Side-chain swaps in a nanobody against a DUF4178 domain-containing protein

The target is a DUF4178 domain-containing protein from Bacteria division TA06.

Target sequence: MTRLILSLVEPDTLWANYWFGSALPDTYPIEHAWLYEQEMFLRDTIDVPEGYAAYGTYIRISEGPGTYGLELYYAGAFLGRDTIEVGGWMLPSLELPVR

Starting nanobody, numbered sequentially along the chain: QVQLQESGGGLVQAGGSLRLSCAASGTTISTLMVGWYRQAPGKERELVAGIFVFGSTEYADSVKSRFTISRDNAKNTVYLQMNSLKPEDTAVYYCAALDVLRGNTYYWGQGTQVTVSS

Here is the predicted structure of the unmutated complex.
């Protein structure tokens, strides 16, 4: 089972970290599907090396305030998902435009 | 060179407690995603508890409420407090760390044996 968490890192970065249930027996191409308001806006496939039991990546906040998500897949199989709300009040050193 | 060294394992009776330590050298533990894993004979190495860089924690269902992961940045060490130990907790315990900021480099410790007798 994959355990994924999203974190907001000041001022404009979403950090994704996840654990696999055990060390990978081989290199796994993991698909990262980033969502804004439930619609995919970025897709990337990253080879997670054999022997790893965790991995991470990050993106810059590009779509403004709203609900961001990440879904993980391996060979079409869903591994996990998390979402995070990004608002102007959630970015302590940044005032985001309304709309 | 980054190294992780586990300590604190041993033999304990069921119901007892142990605290495992994972001391890091060659890097700063506060910027790492750190997990404790265990492997019993004939089984895969499974995640027991993890602490994310920013302090969120995760636990396997089998250890929730009994185990607590924590980090002491001043000592560059991550701990696993294990209470109410059961014979099925018997395993070699490993700490592992992911450094996302340094190219997702992944480090394993050498392991420490925990044996819980009935």
């Amino acid at each position: 089972m994959t355990r994924l968490i999203l974190s907001l890192v000041e001022p404009d970065t979403l950090w994704a970290n996840y654990w696999f249930g055990s060390a990978l027996p081989d290199t796994y191409p993991i698909e990262h599907a980033w969502l804004y308001e439930q619609e995919m806006f970025l897709r990337d496939t990253i080879d997670v090396p054999e022997g790893y039991a965790a991995y991470g990546t990050y993106i810059r906040i590009s779509e403004g305030p709203g609900t961001y998500g990440l879904e993980l897949y391996y060979a079409g199989a869903f591994l996990g998902r998390d979402t995070i709300e990004v608002g102007g009040w959630m970015l302590p050193s940044l005032e985001l435009p309304v709309r | 060179q980054v190294q992780l060294q586990e300590s604190g394992g041993g033999l304990v009776q069921a119901g007892g407690s142990l605290r495992l330590s994972c001391a890091a050298s060659g890097t700063t533990i506060s910027t790492l995603m750190v997990g404790w894993y265990r492997q019993a004979p004939g089984k895969e190495r499974e995640l027991v508890a993890g602490i994310f860089v920013f302090g969120s924690t995760e636990y396997a269902d089998s250890v929730k409420s009994r185990f607590t992961i924590s980090r002491d940045n001043a000592k560059n060490t991550v701990y696993l407090q294990m209470n109410s130990l059961k014979p099925e907790d018997t395993a070699v315990y490993y700490c592992a760390a992911l450094d996302v900021l340094r190219g997702n480099t992944y480090y394993w410790g050498q392991g420490t044996q925990v044996t819980v007798s009935s």

All structures and binding effects here are computed predictions, so experiments could show something different.

Candidate 1. The threonine 105 to valine mutant, altered in the binder's CDR3 loop, should bind about as well as the starting design. The swap replaces a hydroxyl with a methyl group, but neither design is placed reliably on the target, so no contacts can be assigned. The starting design remains the baseline.

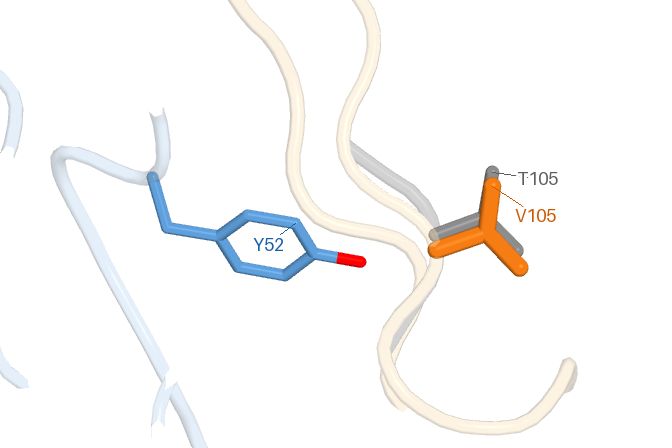
Threonine 105 to valine is shown with target Tyr52, the old side chain in gray, the new in orange and the target residue in blue. Dashes in these pictures mark polar contacts in a single prediction; the text counts only contacts that most of the models share.

Candidate 2. Introduced together, valine 34 to tyrosine and glycine 35 to leucine in CDR1 and leucine 98 to valine in CDR3 lower the predicted affinity. The binding geometry stays uncertain, and the loss cannot be traced to any one swap.

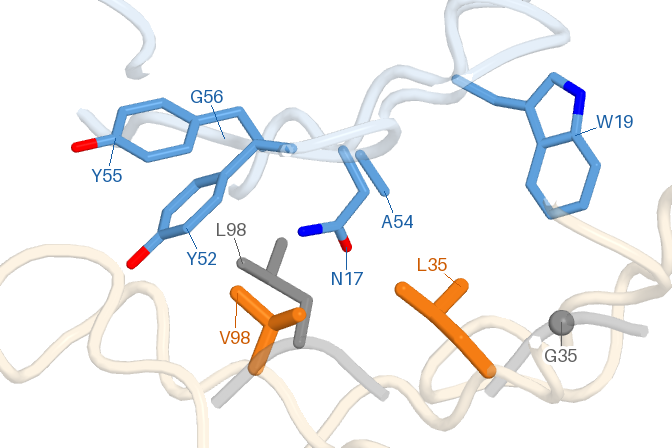
Leucine 98 to valine and glycine 35 to leucine are shown with target residues including Trp19, Ala54 and Tyr55.

Candidate 3. For the glycine 35 to isoleucine variant, binding is expected to deteriorate. This CDR1 position may have little room for a branched side chain, which would also fit candidate 2, but there is no dependable model of the complex to confirm it.

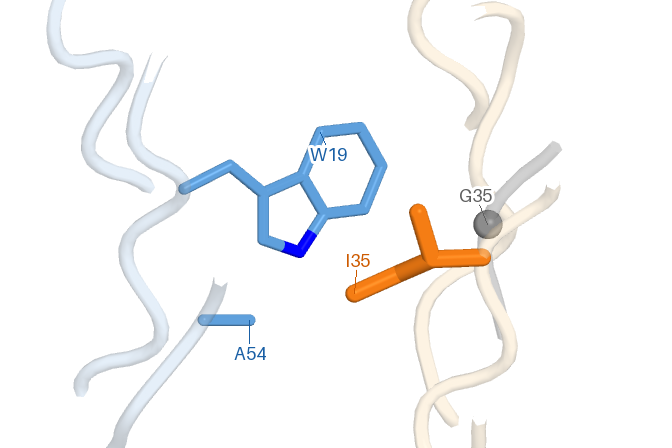
Glycine 35 to isoleucine is shown with target Trp19 and Ala54.

Candidate 4. The phenylalanine 54 to leucine variant is predicted to engage the target less strongly than the baseline. This CDR2 side chain stays hydrophobic, so the size or flatness of the ring may matter, although its contacts are unresolved.

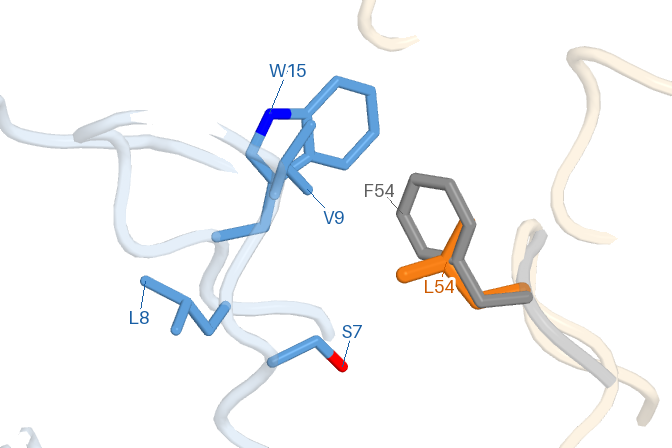
Phenylalanine 54 to leucine is shown with target Ser7, Leu8, Val9 and Trp15.

Candidate 5. The methionine 33 to tyrosine mutant should bind less avidly than the baseline. A flexible CDR1 side chain gives way to a rigid ring with a polar tip. With neither design settled on the target, contacts cannot explain the decline.

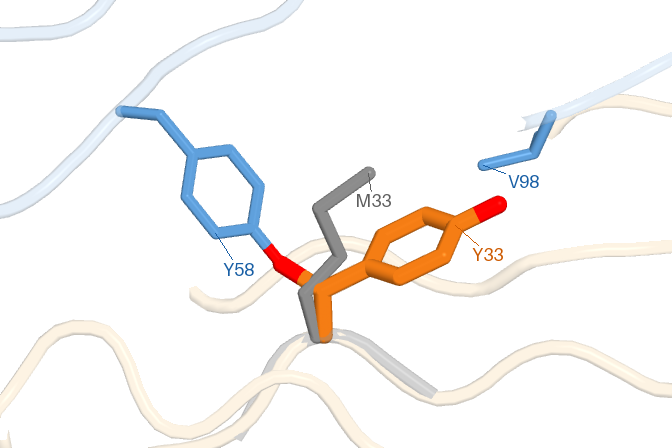
Methionine 33 to tyrosine is shown with target Tyr58 and Val98, the old binder laid onto the new pose.

Candidate 6. Combining methionine 33 to isoleucine and valine 34 to phenylalanine in CDR1 with glutamate 58 to proline in CDR2 compromises the computed affinity. The swaps add branching and bulk, remove a charge and restrict the backbone. Any of these could contribute, and the binder's placement remains doubtful.

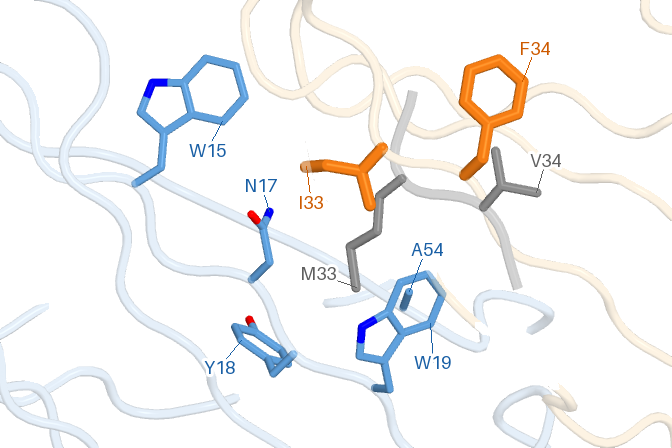
Methionine 33 to isoleucine and valine 34 to phenylalanine are shown with target residues including Asn17, Tyr18 and Trp19.

Candidate 7. For the leucine 98 to isoleucine variant, modelled binding deteriorates. The swap only moves a branch closer to the CDR3 backbone, which suggests that shape matters here, though no trustworthy contacts are available.

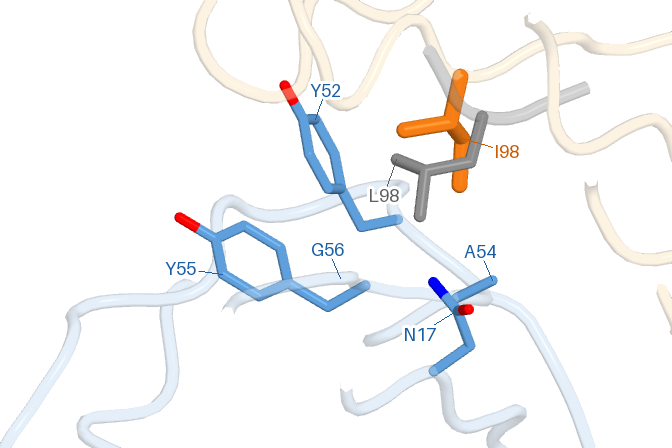
Leucine 98 to isoleucine is shown with target residues including Tyr52, Ala54 and Tyr55.

Candidate 8. The variant carrying phenylalanine 52 to tyrosine and glutamate 58 to aspartate in CDR2, plus leucine 98 to isoleucine, is predicted to engage the target less strongly. The last swap is unfavorable alone and may account for the loss. The complex is again too uncertain to interpret, and the starting design is still the baseline.

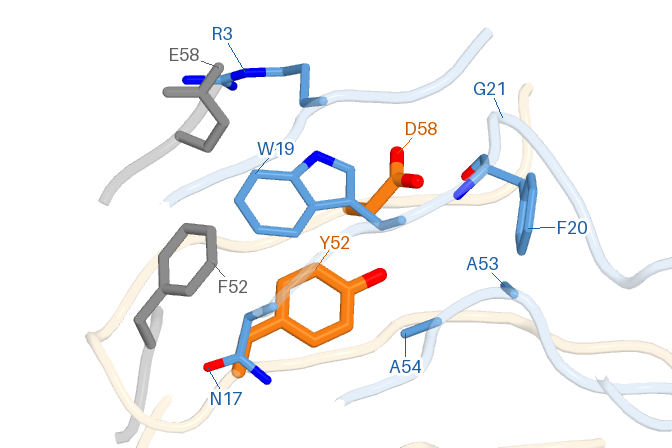
Phenylalanine 52 to tyrosine and glutamate 58 to aspartate are shown with target residues including Arg3, Asn17 and Trp19.

Candidate 9. The mutant with serine 56 to threonine in CDR2 and threonine 105 to valine and tyrosine 106 to phenylalanine in CDR3 should bind far more avidly than the baseline. The binder now takes up a credible position on the target. Its Thr56 rests against target Ile5, while its Val105 only grazes target Tyr52. Binder Phe106 lies against target Tyr52, Ala53 and Ala54, and its backbone forms a hydrogen bond with that tyrosine. Each swap adds a methyl group or removes a hydroxyl, or both, which plausibly suits these largely nonpolar partners. This comparison cannot divide the credit, and all three swaps enter the new baseline.

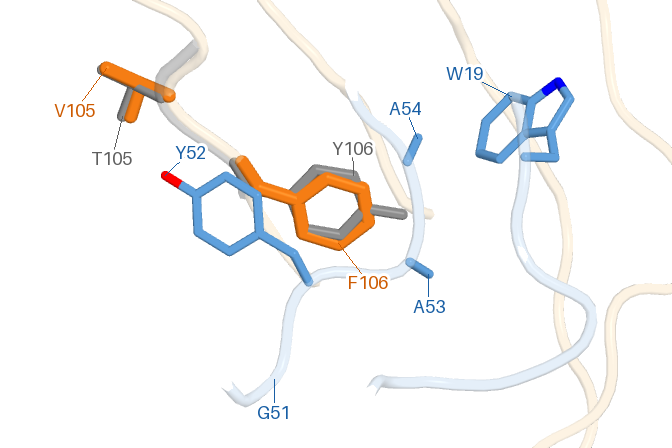
Tyrosine 106 to phenylalanine and threonine 105 to valine are shown with target residues including Tyr52, Ala53 and Ala54.

Candidate 10. Introduced together, valine 34 to tryptophan in CDR1, phenylalanine 54 to histidine in CDR2 and asparagine 104 to tyrosine in CDR3 sharply reduce the predicted affinity. In the baseline, Val34 brushes target Trp19, and Phe54 covers target Ser7 and Val9. Binder Asn104 sits against target Tyr55 and Gly56, hydrogen bonding to the Gly56 backbone and, through its own backbone, to target Tyr52. The variant no longer has a well-defined binding mode. Crowding at 34, a more polar ring at 54 or loss of the amide at 104 could each be responsible.

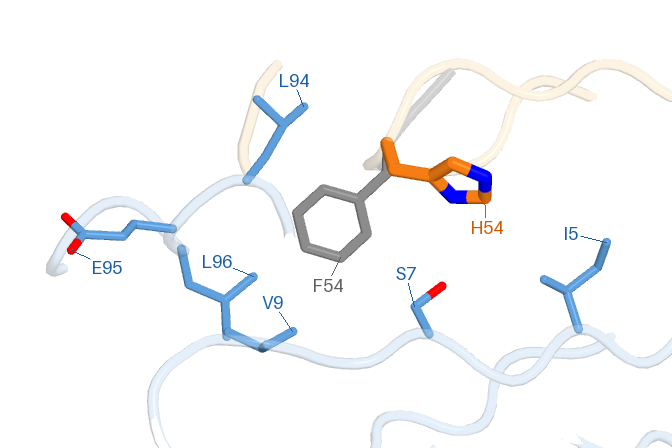
Phenylalanine 54 to histidine is shown with target residues including Ile5, Ser7 and Val9, the variant laid onto the earlier design's pose.

Candidate 11. For the valine 34 to methionine variant, binding is expected to improve. This CDR1 residue makes only marginal contact with target Trp19 before and after, so the contacts do not explain the gain. A flexible chain may fit within the nanobody better than valine or the aromatic residues tried here, although those appear only alongside other swaps. Met34 joins the baseline.

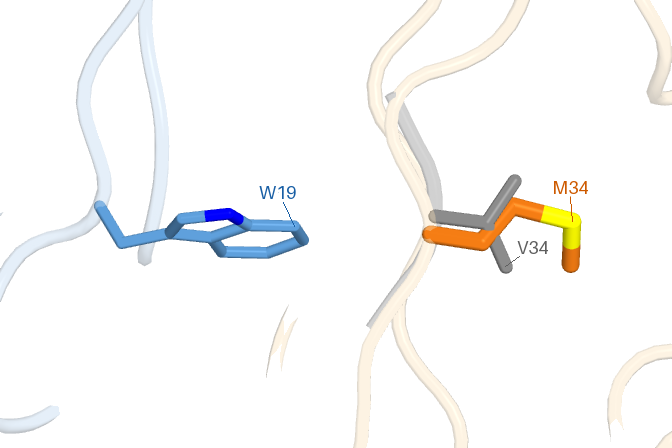
Valine 34 to methionine is shown with target Trp19.

Candidate 12. The phenylalanine 52 to histidine variant is modelled as engaging the target less strongly than the baseline. Either CDR2 ring contacts target Ile5, Asn17 and Trp19, and the variant even adds contacts from binder Met33 to target Ala54 and from binder Phe54 to target Trp15. The likely cost is chemical: a smaller, polar ring is a poorer match for isoleucine and tryptophan.

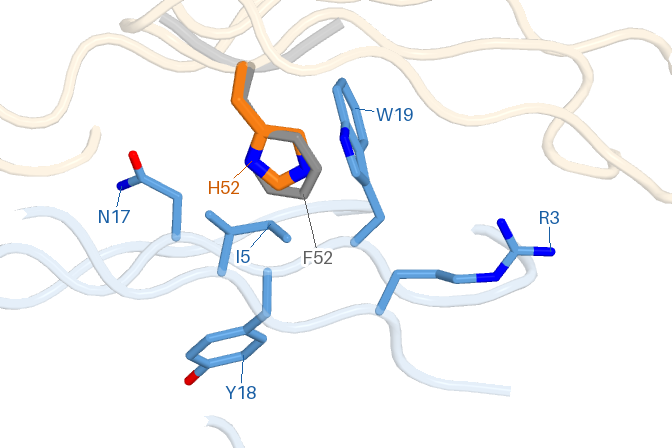
Phenylalanine 52 to histidine is shown with target residues including Ile5, Asn17 and Trp19.

Candidate 13. The leucine 98 to phenylalanine mutant should bind less avidly than the baseline. In CDR3, leucine meets target Ala54 and Tyr55, and the ring additionally reaches target Tyr52 and Gly56. Binder Met33 gains contact with target Ala54, but binder Asn104 loses its hydrogen bond to the target Gly56 backbone. The extra bulk may disturb a polar interaction worth more than the added packing.

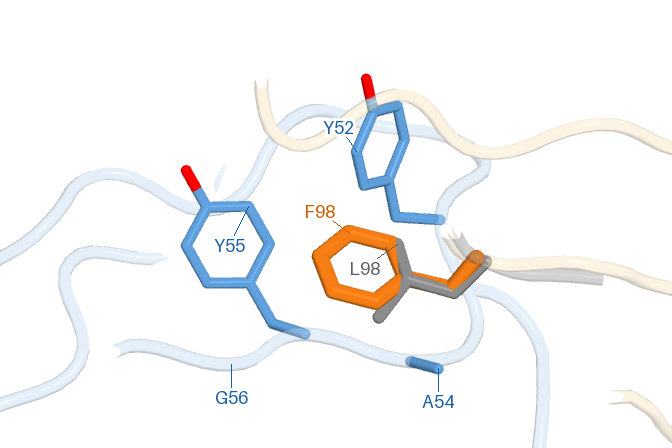
Leucine 98 to phenylalanine is shown with target Tyr52, Ala54, Tyr55 and Gly56.

Candidate 14. Reverting phenylalanine 106 to tyrosine severely compromises the computed affinity. The baseline's CDR3 ring lies on target Tyr52, Ala53 and Ala54, whereas the variant cannot be placed with confidence. The only difference is a hydroxyl, which may be crowded or lack a hydrogen-bond partner on this patch. The reversion points to Phe106 as a major part of the gain in candidate 9, without showing that it would suffice alone.

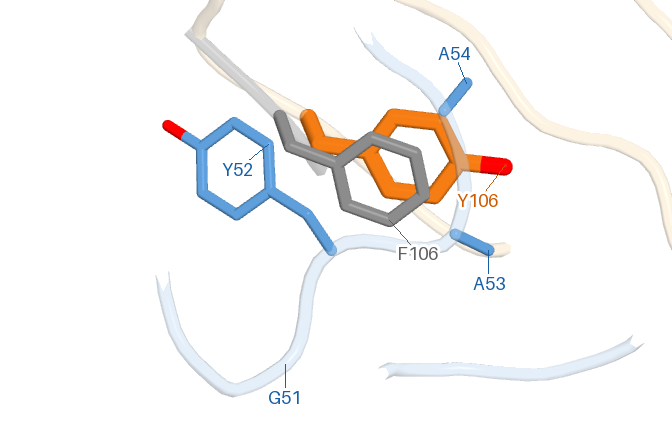
Phenylalanine 106 to tyrosine is shown with target Gly51, Tyr52, Ala53 and Ala54.

Candidate 15. With isoleucine 51 to methionine and phenylalanine 52 to isoleucine in CDR2 and valine 105 to proline in CDR3, predicted binding deteriorates. Binder positions 51 and 105 still only skim target Trp19 and Tyr52, respectively, and Ile52 retains contact with target Ile5, Asn17 and Trp19. Binder Met33, Phe54 and Glu58 gain packing against target Ala54, Trp15 and Ile5, respectively, but framework Tyr37 loses its packing against target Trp19 and Ser22. That loss may outweigh the gains, though no single swap can be blamed.

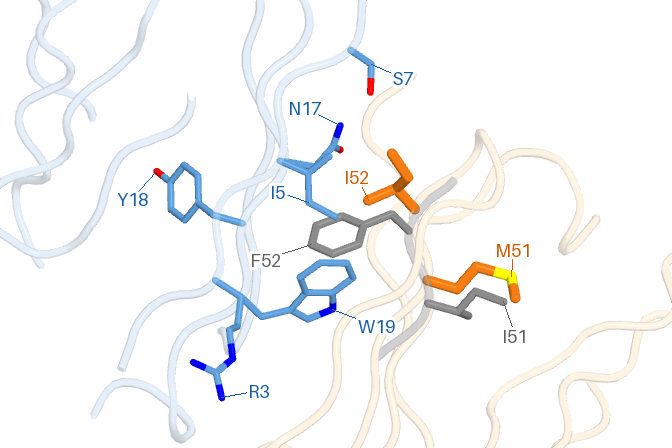
Phenylalanine 52 to isoleucine and isoleucine 51 to methionine are shown with target residues including Ile5, Asn17 and Trp19.

Candidate 16. The phenylalanine 52 to leucine variant is predicted to engage the target far less strongly than the baseline. Leucine still reaches target Ile5 and Asn17 but no longer Trp19. Binder Tyr37, Leu47 and Phe54 also lose their packing against target Ser22, Gly21 and Ser7, respectively, while binder Met33 gains target Ala54 and binder Val100 gains target Tyr58. Taken with the other swaps at 52, this suggests that a flat, nonpolar ring against Trp19 helps seat the wider interface.

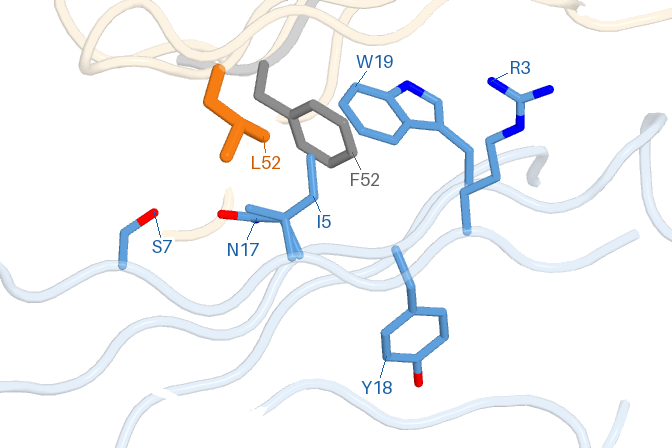
Phenylalanine 52 to leucine is shown with target residues including Ile5, Asn17 and Trp19.

Candidate 17. The mutant with threonine 56 to serine and glutamate 58 to aspartate in CDR2 and valine 105 to threonine in CDR3 should bind less avidly than the baseline. Lacking threonine's methyl group, Ser56 keeps only a glancing contact with target Ile5. Asp58 still lies against target Arg3 but loses glutamate's salt bridge, probably because it is shorter. Binder position 105 stays at the fringe of target Tyr52, and binder Val53 gains contact with target Trp15. The CDR2 losses are plausible causes, but neither is tested alone.

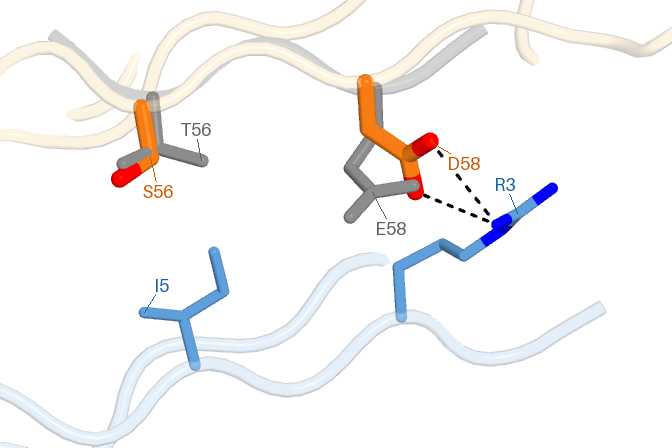
Glutamate 58 to aspartate and threonine 56 to serine are shown with target Arg3 and Ile5.

The best design overall is candidate 11, which carries valine 34 to methionine, serine 56 to threonine, threonine 105 to valine and tyrosine 106 to phenylalanine. It is predicted to bind far better than the starting design, with moderate confidence in the modelled interface.

Final sequence: QVQLQESGGGLVQAGGSLRLSCAASGTTISTLMMGWYRQAPGKERELVAGIFVFGTTEYADSVKSRFTISRDNAKNTVYLQMNSLKPEDTAVYYCAALDVLRGNVFYWGQGTQVTVSS

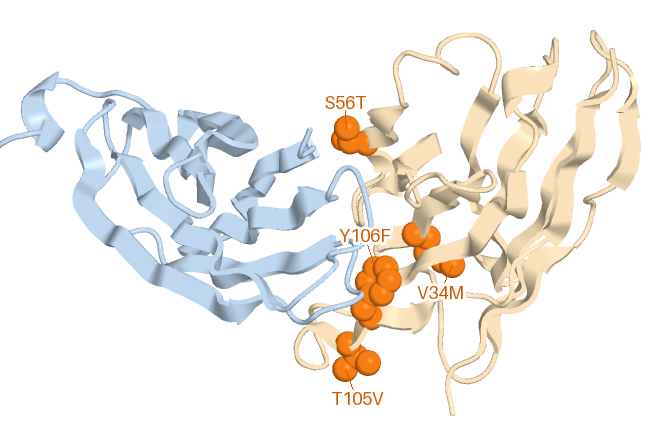
The final complex is shown with the target in pale blue, the binder in pale orange and side chains that differ from the start as orange spheres.

Against this target, the predictions most clearly favor phenylalanine at binder position 106, facing target Tyr52, Ala53 and Ala54, and at binder position 52, facing target Ile5, Asn17 and Trp19. They also favor Phe54 over target Ser7 and Val9, Leu98 against target Ala54 and Tyr55, and Met34, whose benefit may be indirect. Support is less direct for Thr56 against target Ile5, Glu58 reaching target Arg3 and Asn104 bonding to the target backbone, since these change only in combination. The binder's framework also contributes, with Tyr37, Glu44 and Leu47 meeting the target loop from Phe20 to Ser22, and Trp108 lying on target Ala23 and Ala53.

The predictions disfavor a hydroxyl on the ring at binder position 106, polar or aliphatic replacements at 52, leucine at 54, isoleucine or phenylalanine at 98, tyrosine at 33 and a bulky branched residue at 35. They appear to reward matching shape and polarity over simply touching more of the target.